A lone phenylalanine, sitting in a loop beside a stretch of β-sheet, is the one aromatic residue at this site on the histidine phosphotransferase ChpT C-terminal domain-containing protein from Paracoccaceae. The strands nearby mix threonines and aliphatic side chains with several arginines.

Target: MTQDDLAGLVAVRICHDLVNPVGAIGNAADLMHELAGADTREELELVRQSATRASAMLRLLRLAFGAPADGTGGMSRSELHDVVMEGLGSRHVEMRWSGLEGPAVGLPAARCMALMALCGRSLLGMRGRITVTMAFDGAWPTGLAAEGESATLDADARAWLSGEPTHRLPEPRRVELALLPGALAAAGARLVSRSAPGSVLLTALPA

Starting nanobody: DVQLVESGGGLVQPGGSLRLSCAASESIFSINVMAWYRQGPGEQRELVAVIADDGDSAYADSVKGRFTISRDNAKNMVYLLMSNLRPEDTAVYYCNRFVKEPWGQGTQVTVSS

Computed backbone of the complex, before any changes:
């Protein structure tokens, strides 16, 4: 797996995730342009909702897939929580989060936690619960449980999460599974992944 | 349907030691990262230590060097050896999987002279 291959997959993933909200903005704007003297309140609300959704998705994807900043910044736990919750935007998934009252985390760790959330969402399937558990006074350990009827850690996901360099490329919608081990290593952590029927556990421990 | 049973708490003087034990059902214990938590009077529950199924562990800064977590996978047991105890370690101690529910009743540890 080369760096260029992963960069291309990230680009496709970002484009794919944004196509619907951007398309909805365009469609609503076209209708507003063509309406003469009619109430456009519904179309304006669709523009506002779609722009909000696109912005939330973009904030999450920038955090998870972006290059680290030059290392001096941090993110409050409440800000991290909001970026992840708003970016994932699912009524079918209950999210629980503990440890939000702790100190801010560094941006490399925040990126890892965003990637873990994307991984958990991907491995959960249609519906269920994601629980994020943060350390009280630092970035690590951090845990994520994905629990639901369809939650699974398939062989490909296991290989990507273990950091196997010769495993096949992921689909763009699963690219976070291949990115997470390297991001954790760069942030001074390592991943333990495990599963049982209806449950997938991702735990980042200090290296 | 056994879940979690914590034991080994008690009254100890400052500087003393205690060993807590946790018996967990196989369904809770098997693949999980196991953890000890504590909740002091009027405080939120906080993480103390974690241990993965391969023995790899991590600790809260407030207990590093004083507490040791261990596990016996054959017996589905987790232990917390607490040394050089301080009054601020006074709490109800809970065992659970790291990403957890439900909670057990806990075991009380009191450190006072």
């Amino acid at each position: 797996m080369t760096q260029d291959d992963l960069a291309g997959l990230v680009a496709v993933r970002i484009c794919h995730d944004l196509v619907n909200p951007v398309g909805a903005i365009g469609n609503a704007a076209d209708l507003m342009h063509e309406l003469a003297g009619a109430d456009t309140r519904e179309e304006l609300e669709l523009v506002r909702q779609s722009a909000t959704r696109a912005s939330a998705m973009l904030r999450l994807l920038r955090l998870a897939f972006g290059a680290p900043a030059d290392g001096t910044g941090g993110m409050s736990r409440s800000e991290l929580h909001d970026v992840v919750m708003e970016g994932l935007g699912s009524r079918h998934v209950e999210m629980r989060w503990s440890g939000l009252e702790g100190p801010a985390v560094g941006l490399p760790a925040a990126r890892c936690m965003a990637l873990m959330a994307l991984c958990g969402r991907s491995l959960l399937g249609m519906r269920g619960r994601i629980t994020v558990t943060m350390a009280f006074d630092g970035a690590w350990p951090t845990g994520l449980a994905a629990e639901g009827e369809s939650a699974t850690l398939d062989a490909d996901a296991r290989a990507w999460l273990s950091g196997e360099p010769t495993h096949r490329l992921p689909e763009p919608r699963r690219v976070e599974l291949a990115l997470l081990p390297g991001a954790l290593a760069a942030a001074g952590a390592r991943l333990v992944s495990r599963s049982a029927p209806g449950s997938v556990l991702l735990t980042a421990l200090p290296a | 349907d056994v879940q979690l049973v914590e034991s080994g708490g008690g009254l100890v003087q400052p500087g003393g030691s205690l060993r807590l034990s946790c018996a967990a059902s196989e369904s809770i214990f098997s693949i999980n990262v196991m953890a000890w938590y504590r909740q002091g009077p009027g405080e939120q529950r906080e993480l103390v230590a974690v241990i993965a199924d391969d023995g790899d562990s991590a600790y809260a800064d407030s207990v590093k060097g004083r507490f040791t977590i261990s596990r016996d996978n054959a017996k589905n047991m987790v232990y917390l050896l607490m040394s050089n105890l301080r009054p601020e370690d006074t709490a109800v101690y809970y065992c659970n999987r790291f990403v957890k529910e439900p909670w057990g009743q806990g075991t009380q540890v009191t450190v006072s002279s």

All structures and binding outcomes here came from computer prediction, and none was measured at the bench. Numbering runs sequentially along each chain, with no antibody scheme. Each mutant was compared with the parent sequence, meaning the best design up to that point. The starting nanobody had no reliable docked position.

E101L, in CDR3, weakened predicted binding. It traded an acid for a hydrophobic side chain, but neither version docked convincingly, so no contact explained the drop.

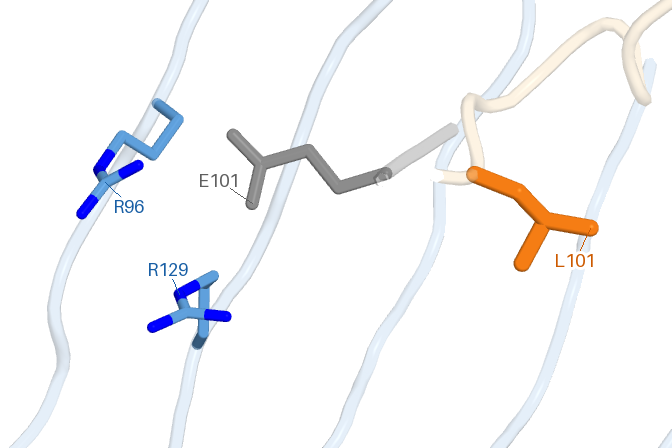
E101L near target Arg96 and Arg129, with the old side chain gray, the new one orange and target residues blue, as in every close-up. Dashes in these pictures mark polar contacts in a single prediction; the discussion ignores those that don't recur across predictions.

The predicted effect of I31F, in CDR1, was a reduction in binding. The larger aromatic side chain left the placement uncertain, and the parent kept Ile31.

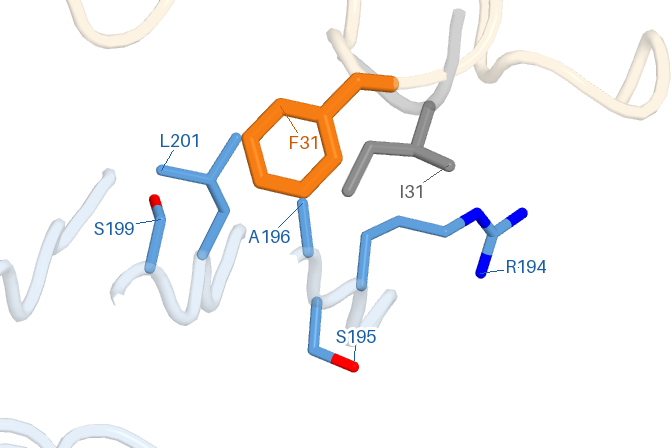
I31F with target Arg194, Ser195, Ala196, Ser199 and Leu201.

The short version for F98K in CDR3: worse predicted binding. A flexible cation replaced an aromatic ring, again without a trustworthy complex to interpret.

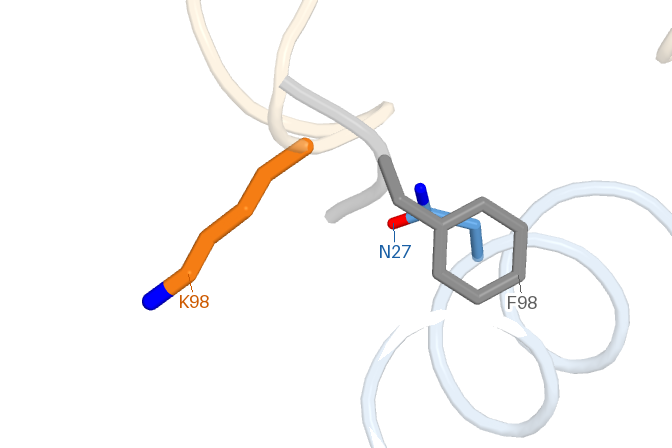
F98K near target Asn27, with the old binder overlaid on the new pose.

Against the parent sequence, the V50T mutant lost on predicted affinity. This CDR2 substitution kept the branched shape and added a hydroxyl, and the docking stayed unresolved.

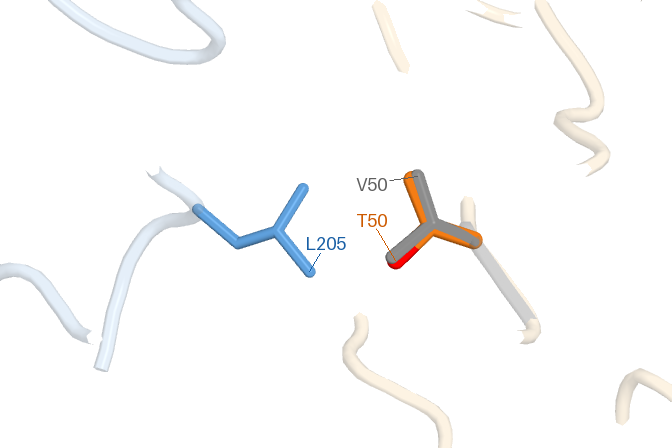
V50T near target Leu205, with the old binder overlaid on the new pose.

F98H weakened modelled binding. Histidine retained a ring, though a smaller and more polar one, and gave no dependable pose either. The starting sequence remained the parent.

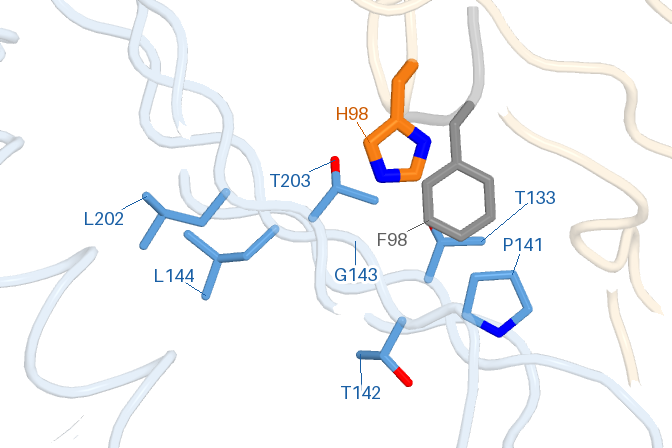
F98H with target Thr133, Pro141, Thr142, Gly143 and Thr203.

The computed effect of V99P, in CDR3, was an improvement in binding, and a defined complex appeared. Pro99 lay against target Gly143, Leu144, Ala145 and Leu201, with a backbone hydrogen bond to Thr133. Proline restricts its own backbone, so it may have held the loop in a shape suited to this shallow patch. It was carried forward.

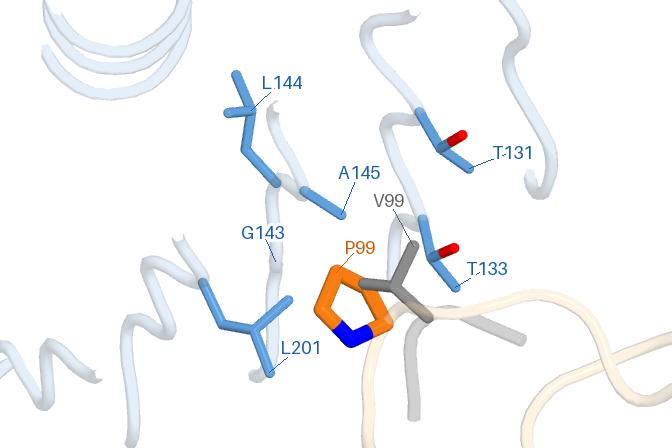
V99P with target Thr133, Gly143, Leu144, Ala145 and Leu201.

For P99F, the short version was that worse binding was expected. Proline's packing and hydrogen bond gave way to an uncertain placement. Since valine had not docked either, hydrophobicity alone seemed insufficient here.

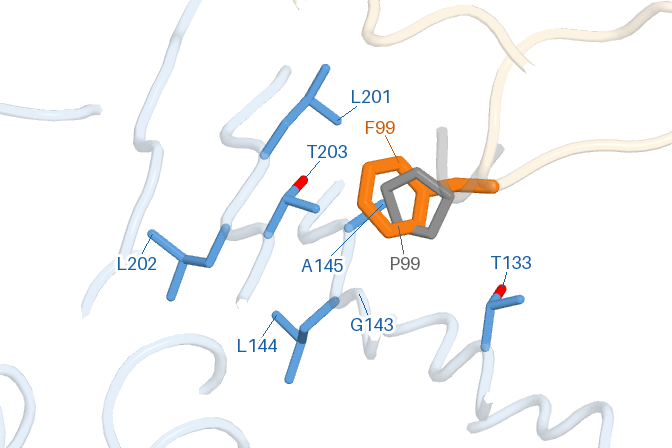
P99F with target Thr133, Gly143, Leu144, Ala145 and Leu201.

The P99S mutant lost heavily to the parent on predicted affinity, and the defined pose vanished. Serine is small enough to fit, but it lacks proline's nonpolar ring and backbone restraint, either of which may have mattered.

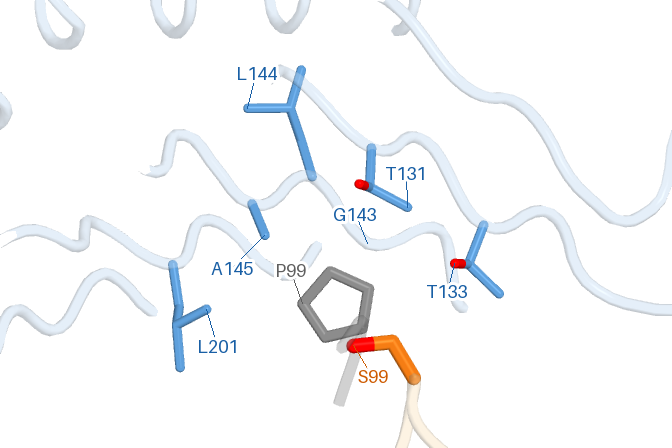
P99S with target Thr131, Thr133, Gly143, Ala145 and Leu201.

E101G sharply weakened predicted binding. In the parent, the binder's Glu101 formed a salt bridge with target Arg96, whereas the mutant had no settled position. Loss of the charge was a plausible cause, and would fit the earlier leucine result, though glycine may also have loosened CDR3.

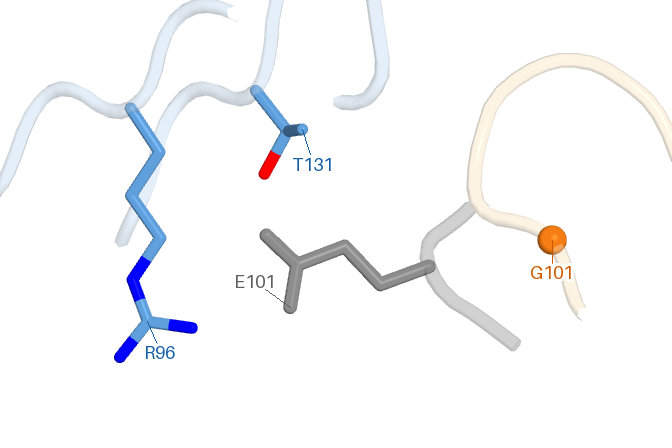
E101G with target Arg96 and Thr131.

The modelled effect of D56F, in CDR2, was better binding. Asp56 had paired with target Arg190, while Phe56 rested on Pro141, Leu205 and Pro206, a nonpolar group well suited to an aromatic ring.

The surrounding interface adjusted too. The binder's Leu47 and Ala60 gained contact with target Phe136, and Asn32 with Val192. The binder's Asp53 lost its salt bridge to Arg194, Ala58 left Pro141, and Gln44 left the target's Glu101. The added hydrophobic burial apparently outweighed the lost ion pairs, and Phe56 joined the parent sequence.

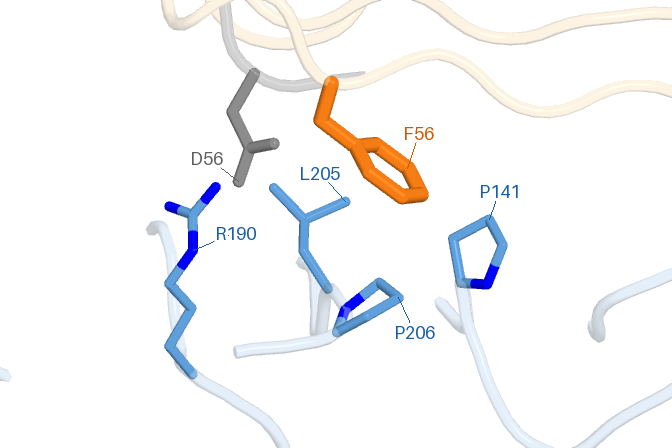
D56F with target Pro141, Arg190, Leu205 and Pro206.

In short, R97G in CDR3 was predicted to bind worse. Arg97 had leaned on target Leu201, but glycine made no lasting contact and the nanobody shifted. Its Asn32 gained hydrogen bonds to Thr203 and the Val192 backbone, and its Tyr37 reached Phe136. Meanwhile Leu47 and Ala60 came off Phe136, and Phe56 off Pro206. The long arginine side chain may have helped maintain the parent's orientation.

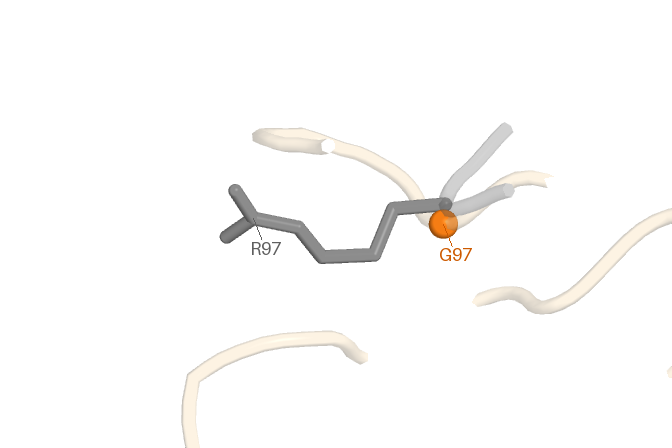
R97G, with the old binder overlaid on the new pose and no target residue near enough to draw.

Against the parent, the CDR2 mutant A58I roughly tied on predicted affinity. Ala58 had touched target Phe136, while isoleucine met Pro141 and Pro206, and the binder's Asp61 gained a backbone hydrogen bond to Asp137. In exchange, Asn32 lost Val192, Phe56 lost Leu205 and Arg97 lost Leu201. The extra bulk seemed only to redistribute contacts, so alanine stayed.

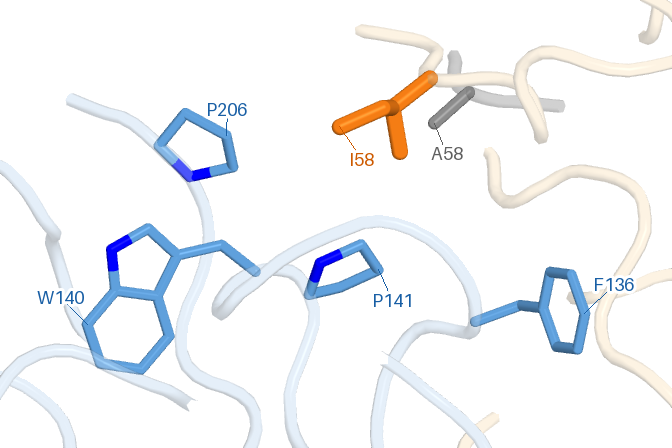
A58I with target Phe136, Trp140, Pro141 and Pro206.

K100L, in CDR3, strengthened predicted binding. Lys100 had formed a salt bridge with target Glu147 and touched Leu201. Leucine packed against both without the charge pairing. An exposed salt bridge often gains little once the cost of shedding water is paid, so compact nonpolar contact may have been the better deal. Leu100 was kept.

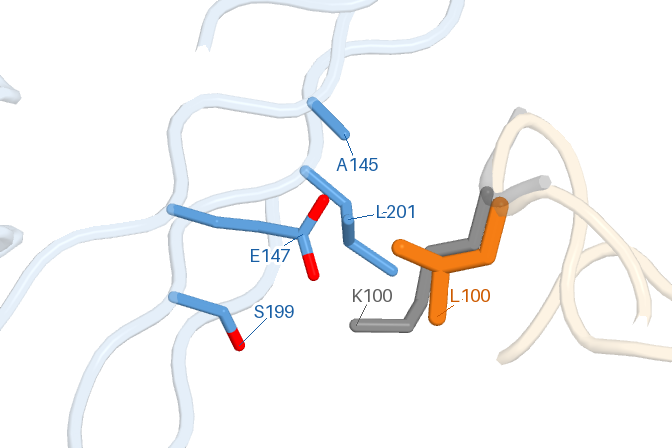
K100L with target Ala145, Glu147, Ser199 and Leu201.

The computed effect of F98L was a large reduction in binding. Phe98 had spread across target Thr133, Pro141, Thr142, Gly143 and Thr203, and with leucine the complex was no longer well defined. Glycine leaves open space on a sheet that a broad, flat ring can cover. Together with the lysine and histidine mutants, this suggested a need for a ring that was also nonpolar.

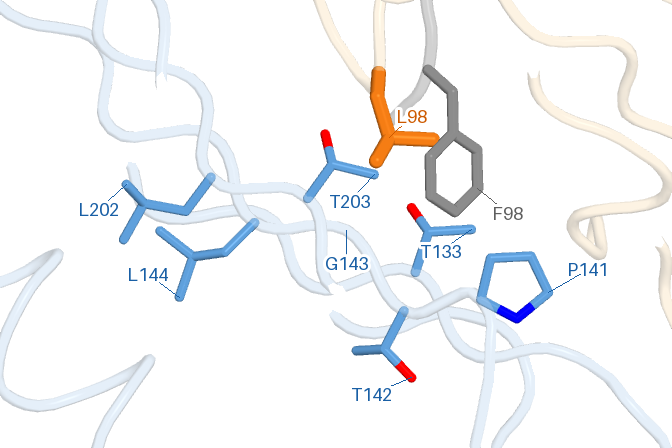
F98L with target Thr133, Pro141, Thr142, Gly143 and Thr203.

The short version for N32R in CDR1: better predicted binding. Asn32 had only grazed target Arg194, whereas arginine lay along Val192 and hydrogen-bonded to the Ser193 backbone. Its reach probably mattered more than its charge, given the arginines already on that strand. This mutant became the parent.

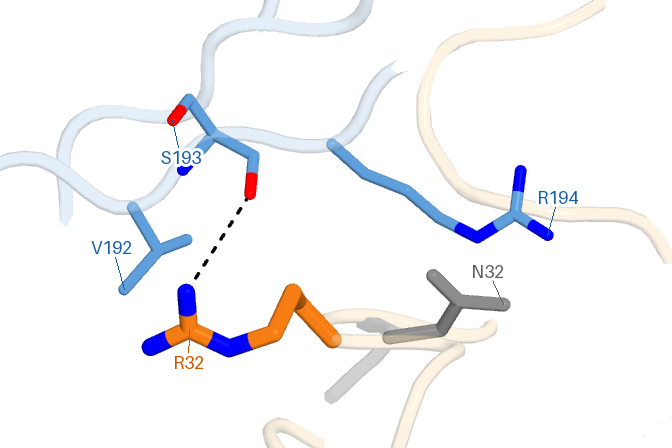
N32R with target Val192, Ser193 and Arg194.

The P99Q mutant lost by a wide margin on predicted affinity. Proline's contacts with target Thr133, Gly143 to Ala145 and Leu201 gave way to unreliable docking. Like valine, phenylalanine and serine, glutamine could not reproduce proline's constrained backbone, which was the simplest explanation for the whole series.

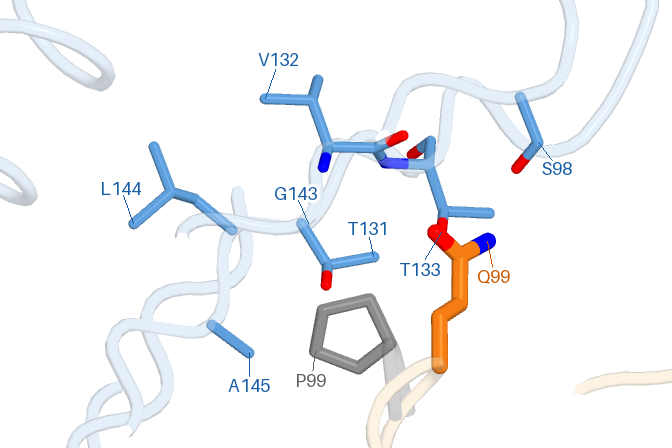
P99Q overlaid on the earlier design's pose, with target Thr131, Thr133, Gly143, Leu144 and Ala145.

The best design overall carried N32R, D56F, V99P and K100L. It was predicted to bind far better than the starting nanobody, with a confidently modelled interface.

Final sequence: DVQLVESGGGLVQPGGSLRLSCAASESIFSIRVMAWYRQGPGEQRELVAVIADDGFSAYADSVKGRFTISRDNAKNMVYLLMSNLRPEDTAVYYCNRFPLEPWGQGTQVTVSS

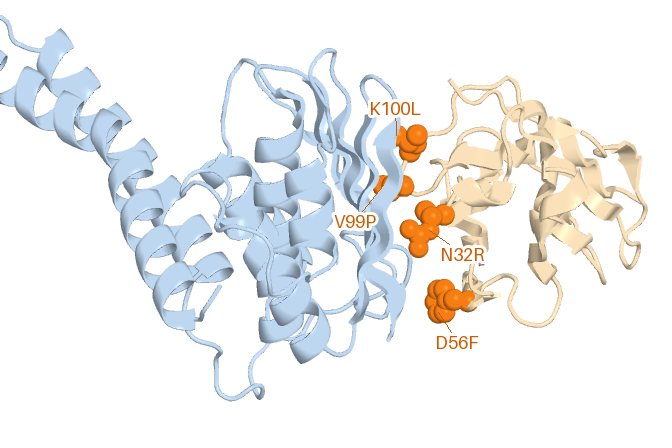
The whole final complex, with the target pale blue, the binder pale orange and side chains that differ from the start as orange spheres.

The predictions favored a binder anchored on the sheet through CDR3. That meant phenylalanine at 98 over target Gly143 and its neighbors, proline at 99 by Ala145 and Leu201, leucine at 100 and a long side chain at 97 against Leu201, and an acid at 101 facing Arg96. Outside CDR3, they favored an aromatic at 56 for target Pro141, Leu205 and Pro206, and a long hydrogen-bond donor at 32 to reach the Ser193 backbone.

In the final model, the binder's Leu47, Val50, Ala58 and Ala60 gathered around target Phe136, and Asp54 paired with Arg190. Extra bulk at 58 brought no predicted gain. Like charges remained close, with binder Asp61 by target Asp137 and binder Arg97 by target Arg194, but neither repulsion was tested in isolation.

The predictions argued against replacing the binder's Phe98 or Pro99, or cutting Arg97 or Glu101 back to glycine. Salt bridges had to be judged individually, since those at 56 and 100 were better traded for hydrophobic packing, while the one at 101 appeared worth keeping.